Scientist: The target is a flavin reductase like domain-containing protein from Alphaproteobacteria.

Target sequence: MTHPIEAGLWREAMGGFLTGVTVVTTLSGDRIAGTAVNAFSAVSQSPPLLLVCLDRSSRSLEAIRSAGFFAVNILSETHMDVVRRFSSKSAEDRFQGVAHAPATTGAPVLTGSVAWFDCRVHAIHDGGDHEIVVGRVLELGSDKAAAPLAYHRGNIWCLNSREPVPEGRA

Starting minibinder: GEEERRELEREFRETLRRLKELAEEMERVVEEGDGEEHRRRFRELFAEFREEMRRHAELANALGLPLIEVYKMIVKVNEKKYELE

The two are predicted to dock like this:
């Protein structure tokens, strides 16, 4: 053990990095499974790879391992209620009233997502208390009109202004 | 209104029926062989199946009806496909 890092300091420092919000979805037996994830990244364009990091104890990780496929759904402002549900205790209630449709793999895609990526599991690597799930993207979509949710310092934000900073003016 | 909902419900049932027919046809193609002609036919049917799934999901979402049977169908179709990479 080289240097212990206090959990509160870890969360505070990591929370400083502004991200979007995703829900990673798959099937678990006869039901839809999913979990909210902010540890998402593009990995490669050729081949088309992305990653998500999931807690080792996650039921969604177990479902992804068993199914061999998953989708990443980048949430829009219309998904605020979805985010609340994915922090609830009941997995079966998480998708009630949530519009979705199957992608090519069978992974659920949430209607109204900013973007979504339908993946086959490419590899799963050790990440300490998490696992790094690398997905090979088979299908994707995006919605230019959808406004994203932001995650920062433990809070979810709507963008009040979506005007980009003009290039070369700052 | 009531009449618009009845129309959507009819379309929901019709699209589900067509999905089942397409899935059955894909199963028949797989059972018939594994040549280039069979694989080409399967891909054509799968494209139709995907388009019909999109419409069916729209109807299900609008009506508040479940989609689990369609999810089961696509998973079963994928298990029977020749090979996807």
């Amino acid at each position: 053990m080289t240097h212990p890092i206090e959990a509160g300091l870890w969360r505070e420092a990591m929370g400083g990095f502004l991200t979007g919000v995703t829900v990673v979805t798959t099937l678990s037996g006869d039901r839809i499974a999913g979990t909210a994830v902010n540890a998402f990244s593009a990995v490669s364009q050729s081949p088309p790879l992305l990653l998500v990091c999931l807690d080792r104890s996650s039921r969604s990780l177990e479902a992804i391992r068993s199914a061999g496929f998953f989708a990443v759904n980048i949430l829009s402002e219309t998904h605020m209620d979805v985010v609340r549900r994915f922090s609830s205790k009941s997995a079966e209630d998480r998708f009630q009233g949530v519009a979705h449709a199957p992608a090519t793999t069978g992974a659920p895609v949430l209607t109204g997502s900013v973007a979504w990526f339908d993946c086959r599991v490419h590899a799963i690597h050790d990440g300490g208390d998490h696992e790094i799930v690398v997905g090979r993207v088979l299908e994707l979509g995006s919605d230019k009109a959808a406004a994203p949710l932001a995650y920062h310092r433990g809070n979810i934000w709507c963008l009040n202004s979506r005007e980009p900073v003009p290039e070369g003016r700052a | 209104g009531e009449e618009e909902r009845r129309e959507l419900e009819r379309e929901f049932r019709e699209t589900l029926r067509r999905l089942k027919e397409l899935a059955e046809e894909m199963e028949r193609v797989v059972e018939e062989g594994d040549g280039e002609e069979h694989r080409r036919r399967f891909r054509e049917l799968f494209a139709e199946f995907r388009e019909e799934m999109r419409r069916h999901a729209e109807l299900a979402n609008a009506l508040g009806l479940p989609l689990i049977e369609v999810y089961k169908m696509i998973v079963k179709v994928n298990e029977k496909k020749y090979e996807l990479e």

All structures and binding effects here are computed, not measured.

The first variant changes the binder's glutamate 14 to arginine in helix 1 and valine 75 to arginine in helix 3. What happens?

Colleague: The pair is computed to be neutral, so the starting design remains the reference. Position 14 has no lasting target contact either way. Arg75 trades packing on target Phe69 for a salt bridge to Asp30 and a hydrogen bond to the Gly29 backbone. Elsewhere, binder Arg54 and Val70 gain contacts while Tyr71 loses target Ala101, so gains and losses may cancel.

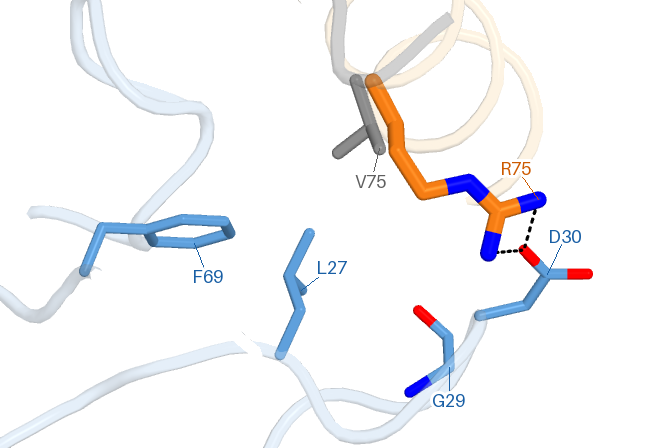
Valine 75 (gray) to arginine (orange), with target Leu27, Gly29, Asp30 and Phe69 in blue. Throughout, dashed lines are the polar contacts of just the one model drawn; the text follows the consensus of the predictions, so the two can differ.

Scientist: What about asparagine 61 to glutamate in helix 2, with leucine 67 to proline in the following loop?

Colleague: That is computed to be strongly unfavorable. In the reference, Asn61 hydrogen-bonds to the backbone of target His100, and Leu67 rests against that histidine. The variant cannot be placed reliably. Losing the amide donor or stiffening the loop could be responsible.

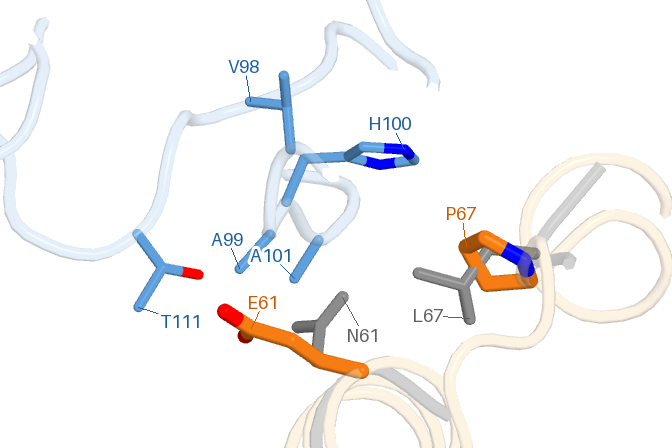
Asparagine 61 to glutamate and leucine 67 to proline, overlaid on the reference pose near target Ala99 and His100.

Scientist: And tyrosine 71 to leucine with asparagine 78 to serine, both in helix 3?

Colleague: These are also computed to be strongly unfavorable, leaving no trustworthy pose. Tyr71 normally nestles among target Leu27, Ile32, Pro102 and Pro108 and hydrogen-bonds to His100 and the Ala101 backbone. Asn78 bonds to the target backbone at Thr104 and Thr105. The smaller replacements probably cannot span those surfaces.

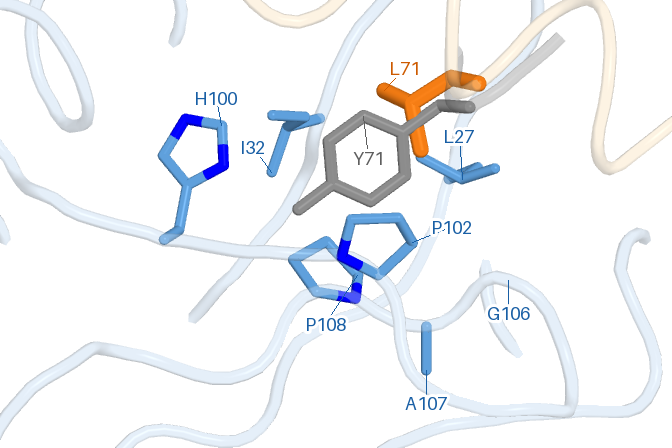
Tyrosine 71 to leucine, overlaid on the reference pose near target Leu27, Ile32, His100 and Pro108.

Scientist: How do isoleucine 68 to lysine and valine 75 to methionine fare in that helix?

Colleague: They are computed to be neutral. Lys68 turns packing against target Asp30 into a salt bridge, and the longer Met75 reaches Leu27 as well as Phe69. Binder Tyr71 again loses target Ala101, perhaps offsetting those gains.

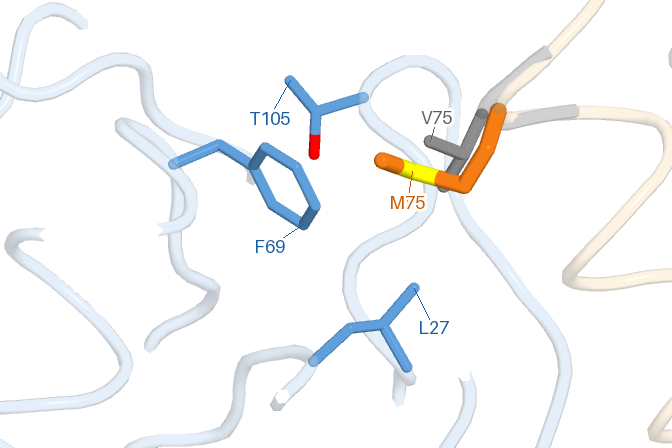
Valine 75 to methionine, with target Leu27, Phe69 and Thr105.

Scientist: Toward the end of helix 3, what about asparagine 78 to phenylalanine and tyrosine 82 to glutamate?

Colleague: This variant is computed to be favorable and becomes the reference. Phe78 gives up backbone hydrogen bonds to lie against target Thr104, Thr105 and Leu138. Glu82 grazes target Arg120, whereas Tyr82 had no stable partner. Nonpolar burial and charge attraction may both help, but their contributions cannot be separated.

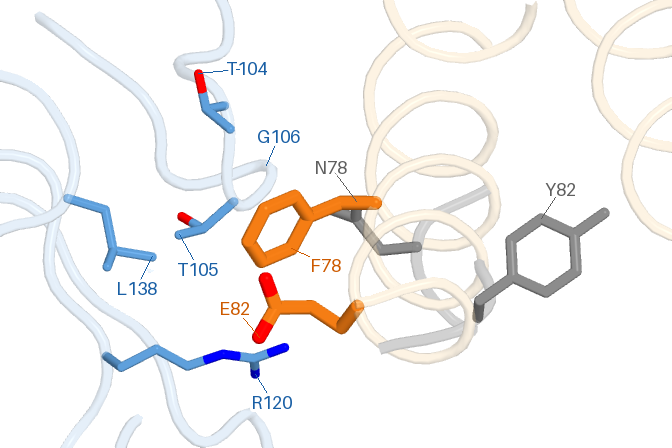
Asparagine 78 to phenylalanine and tyrosine 82 to glutamate, with target Thr104, Thr105, Arg120 and Leu138.

Scientist: What does methionine 53 to glutamine do in helix 2?

Colleague: The mutation is computed to be neutral. Both side chains, similar in length, sit against target Pro102.

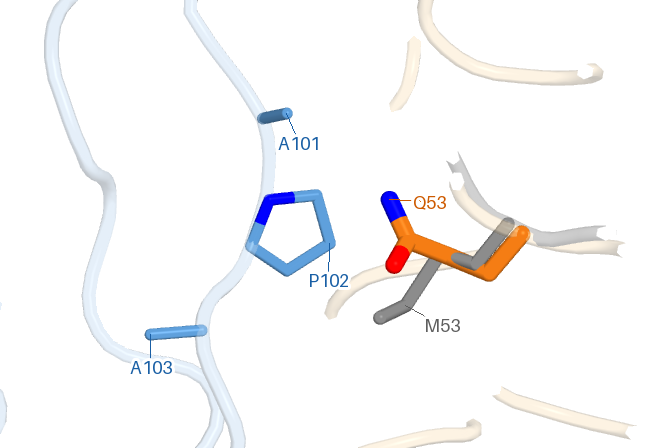
Methionine 53 to glutamine, with target Ala101, Pro102 and Ala103.

Scientist: And arginine 50 to lysine, one helical turn away?

Colleague: It too is computed to be neutral. A hydrogen bond to target Thr104 replaces the salt bridge to Glu139, apparently an even trade.

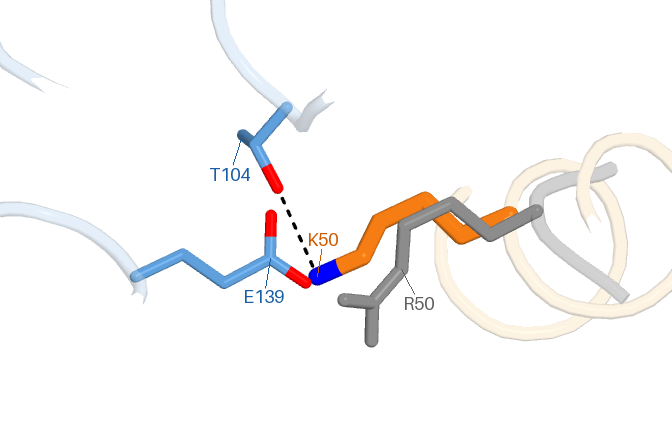
Arginine 50 to lysine, with target Thr104 and Glu139.

Scientist: Suppose arginine 50 to lysine comes with asparagine 61 to valine?

Colleague: Then the result is computed to be strongly unfavorable, with no dependable placement. Since Lys50 alone is tolerated, Val61 is the likely cause. Its side chain cannot hydrogen-bond to the target's His100 backbone, and its branching suits helices poorly.

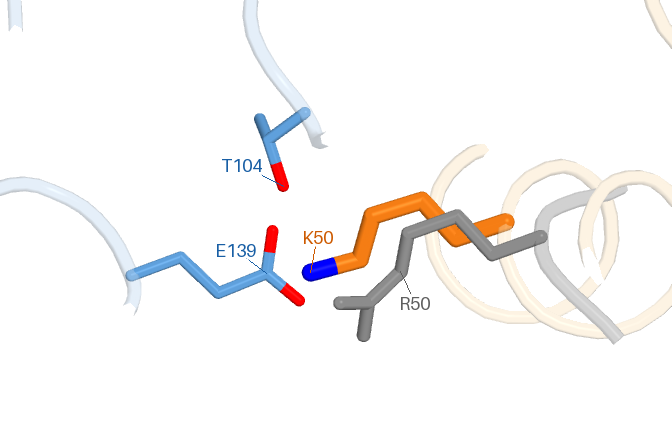
Arginine 50 to lysine, beside target Thr104 and Glu139.

Scientist: What about arginine 50 to glutamine with tyrosine 71 to phenylalanine?

Colleague: Together they are computed to be strongly unfavorable, and the pose is uncertain. Gln50 lacks the charge that pairs with target Glu139. Phe71 keeps the ring but lacks the hydroxyl for bonding to target His100 and Ala101. That loss is a plausible cause, though neither mutation appears alone.

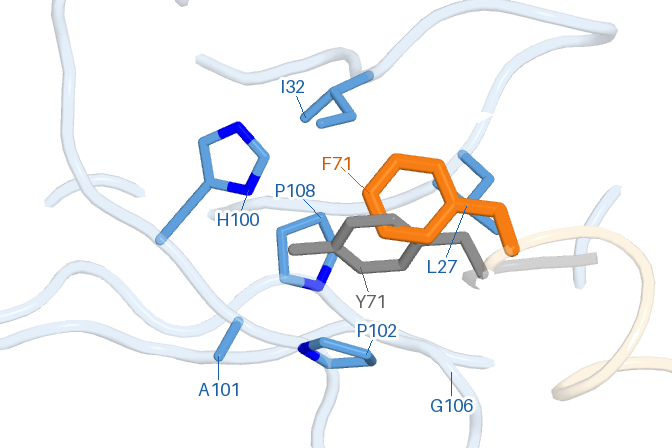
Tyrosine 71 to phenylalanine, overlaid on the reference pose near target His100, Ala101 and Pro102.

Scientist: And arginine 50 to tyrosine with leucine 67 to methionine?

Colleague: The effect is computed to be neutral. Tyr50 replaces the salt bridge with a hydrogen bond to target Glu139 and packing against it and Ala103. Met67 covers target His100 as leucine does. Position 50 apparently can manage without a charge.

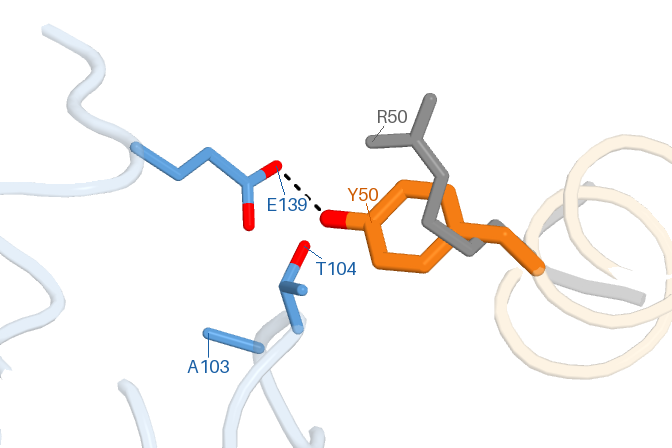
Arginine 50 to tyrosine, with target Ala103, Thr104 and Glu139.

Scientist: How about arginine 50 to lysine with lysine 72 to arginine in helix 3?

Colleague: That swap is computed to be neutral. Both charges are preserved: Lys50 pairs with target Glu139 while bonding to Thr104, and Arg72 maintains the salt bridge to target Asp30.

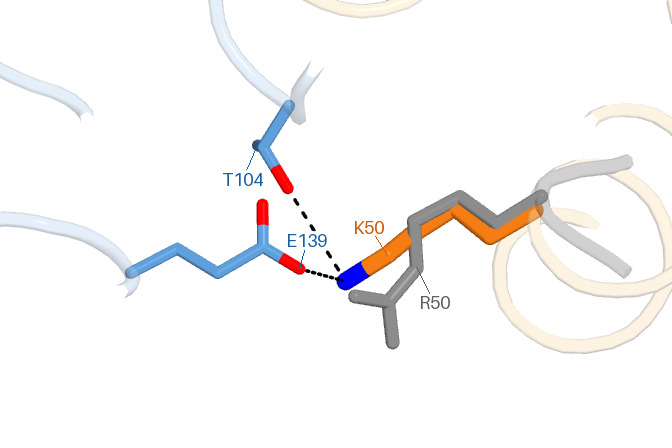
Arginine 50 to lysine, near target Thr104 and Glu139.

Scientist: And arginine 50 to lysine with lysine 81 to methionine, late in helix 3?

Colleague: This pair is computed to be favorable, and both mutations enter the reference. Lys50 exchanges target Glu139 for Thr104, just as it does alone. That points to Met81 or the combination, but position 81 has no persistent target contact before or after, so the contacts do not explain the gain.

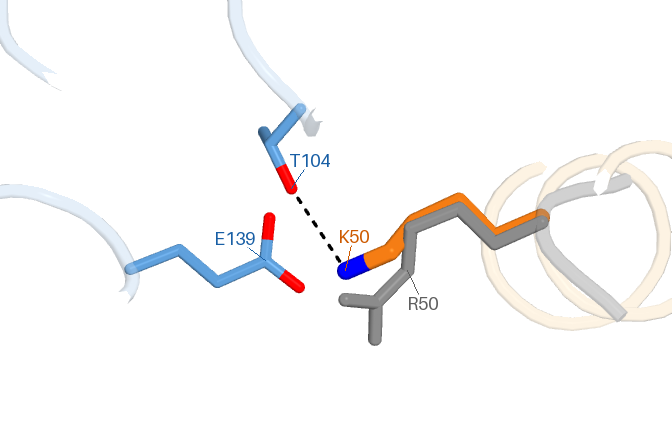
Arginine 50 to lysine, shown with target Thr104 and Glu139.

Scientist: What does methionine 53 to glutamine do on this reference?

Colleague: Here it is computed to be unfavorable. Gln53 still touches target Pro102 and adds a hydrogen bond to its backbone, while binder Lys50 gains a salt bridge to Glu139. These contacts do not reveal why a previously neutral mutation now carries a cost; the surrounding sequence seems to matter.

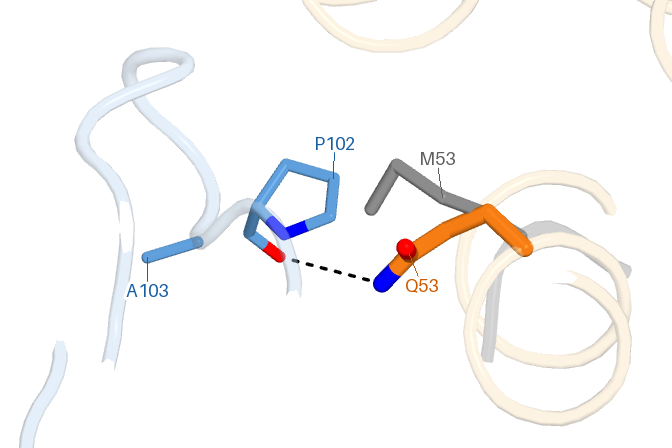
Methionine 53 to glutamine, with target Pro102 and Ala103.

Scientist: What about isoleucine 68 to phenylalanine with phenylalanine 78 to tyrosine?

Colleague: They are computed to be unfavorable. Phe68 spreads beyond target Asp30 to Gly29 and Arg31, and Tyr78 keeps the same partners as phenylalanine. A bulky ring may suit that polar loop poorly, or the added hydroxyl may be costly to bury.

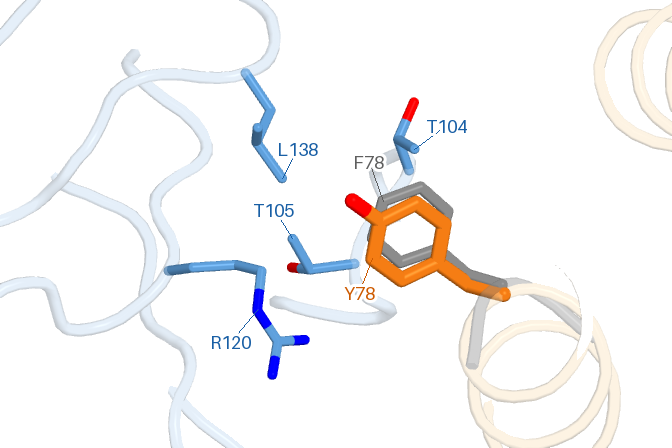
Phenylalanine 78 to tyrosine, with target Thr104, Thr105, Arg120 and Leu138.

Scientist: And isoleucine 74 to glutamine in helix 3?

Colleague: This mutation is computed to be favorable and is kept. Ile74 touches only target Pro102, whereas Gln74 also lies along Ala103, Thr104 and Gly106 and hydrogen-bonds to the Thr104 backbone. Its longer reach and amide tip probably suit this accessible backbone. Binder Lys50 also regains target Glu139, and Ile68 reaches Arg31.

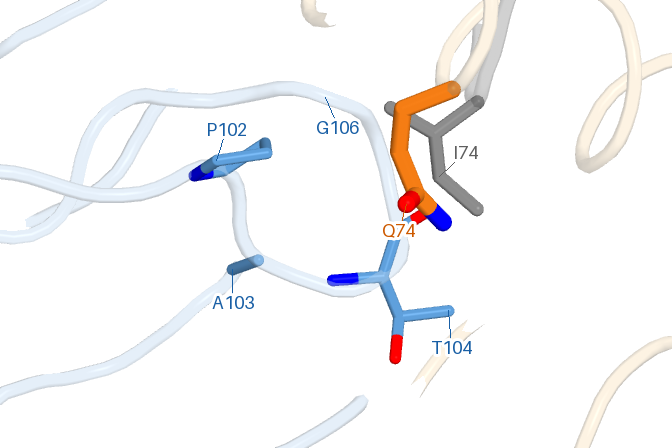
Isoleucine 74 to glutamine, with target Pro102, Ala103, Thr104 and Gly106.

Scientist: Which design is best overall?

Colleague: The one carrying Lys50, Gln74, Phe78, Met81 and Glu82, which is computed to be strongly favorable relative to the start.

Final sequence: GEEERRELEREFRETLRRLKELAEEMERVVEEGDGEEHRRRFRELFAEFKEEMRRHAELANALGLPLIEVYKMQVKVFEKMEELE

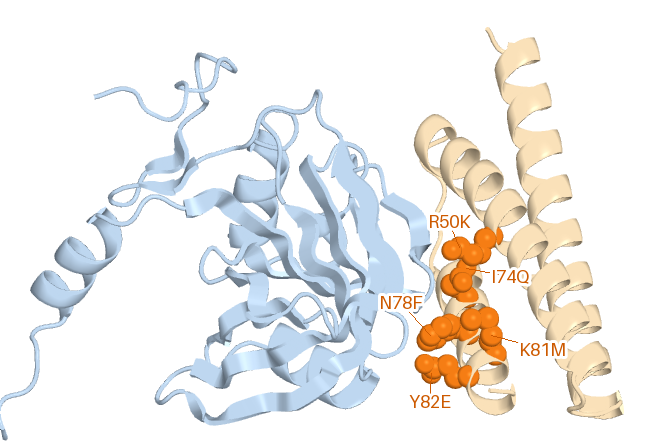
The final complex, with the target pale blue, the binder pale orange and side chains that differ from the start as orange spheres.

Scientist: What does this target want from a binder?

Colleague: The predictions favor helices that cover target Ala99 through Pro108 and hydrogen-bond to its backbone. On the binder, that means tyrosine at 71, asparagine at 61 and glutamine at 74, surrounded by nonpolar packing from Phe46, Met53, Ala57, Leu67 and Val75. They also favor Phe78 against target Leu138 together with Glu82, which forms a salt bridge to target Arg120 in the final model. Position 50 accepts several long side chains that bond to target Thr104 or Glu139, with lysine favored alongside Met81.

The predictions argue against replacing Asn61 or Tyr71, although that evidence comes from paired mutations. They also disfavor combining Phe68 with Tyr78, and Gln53 once Lys50 and Met81 are present. Extra positive charge near target Asp30 brings no predicted gain in these variants.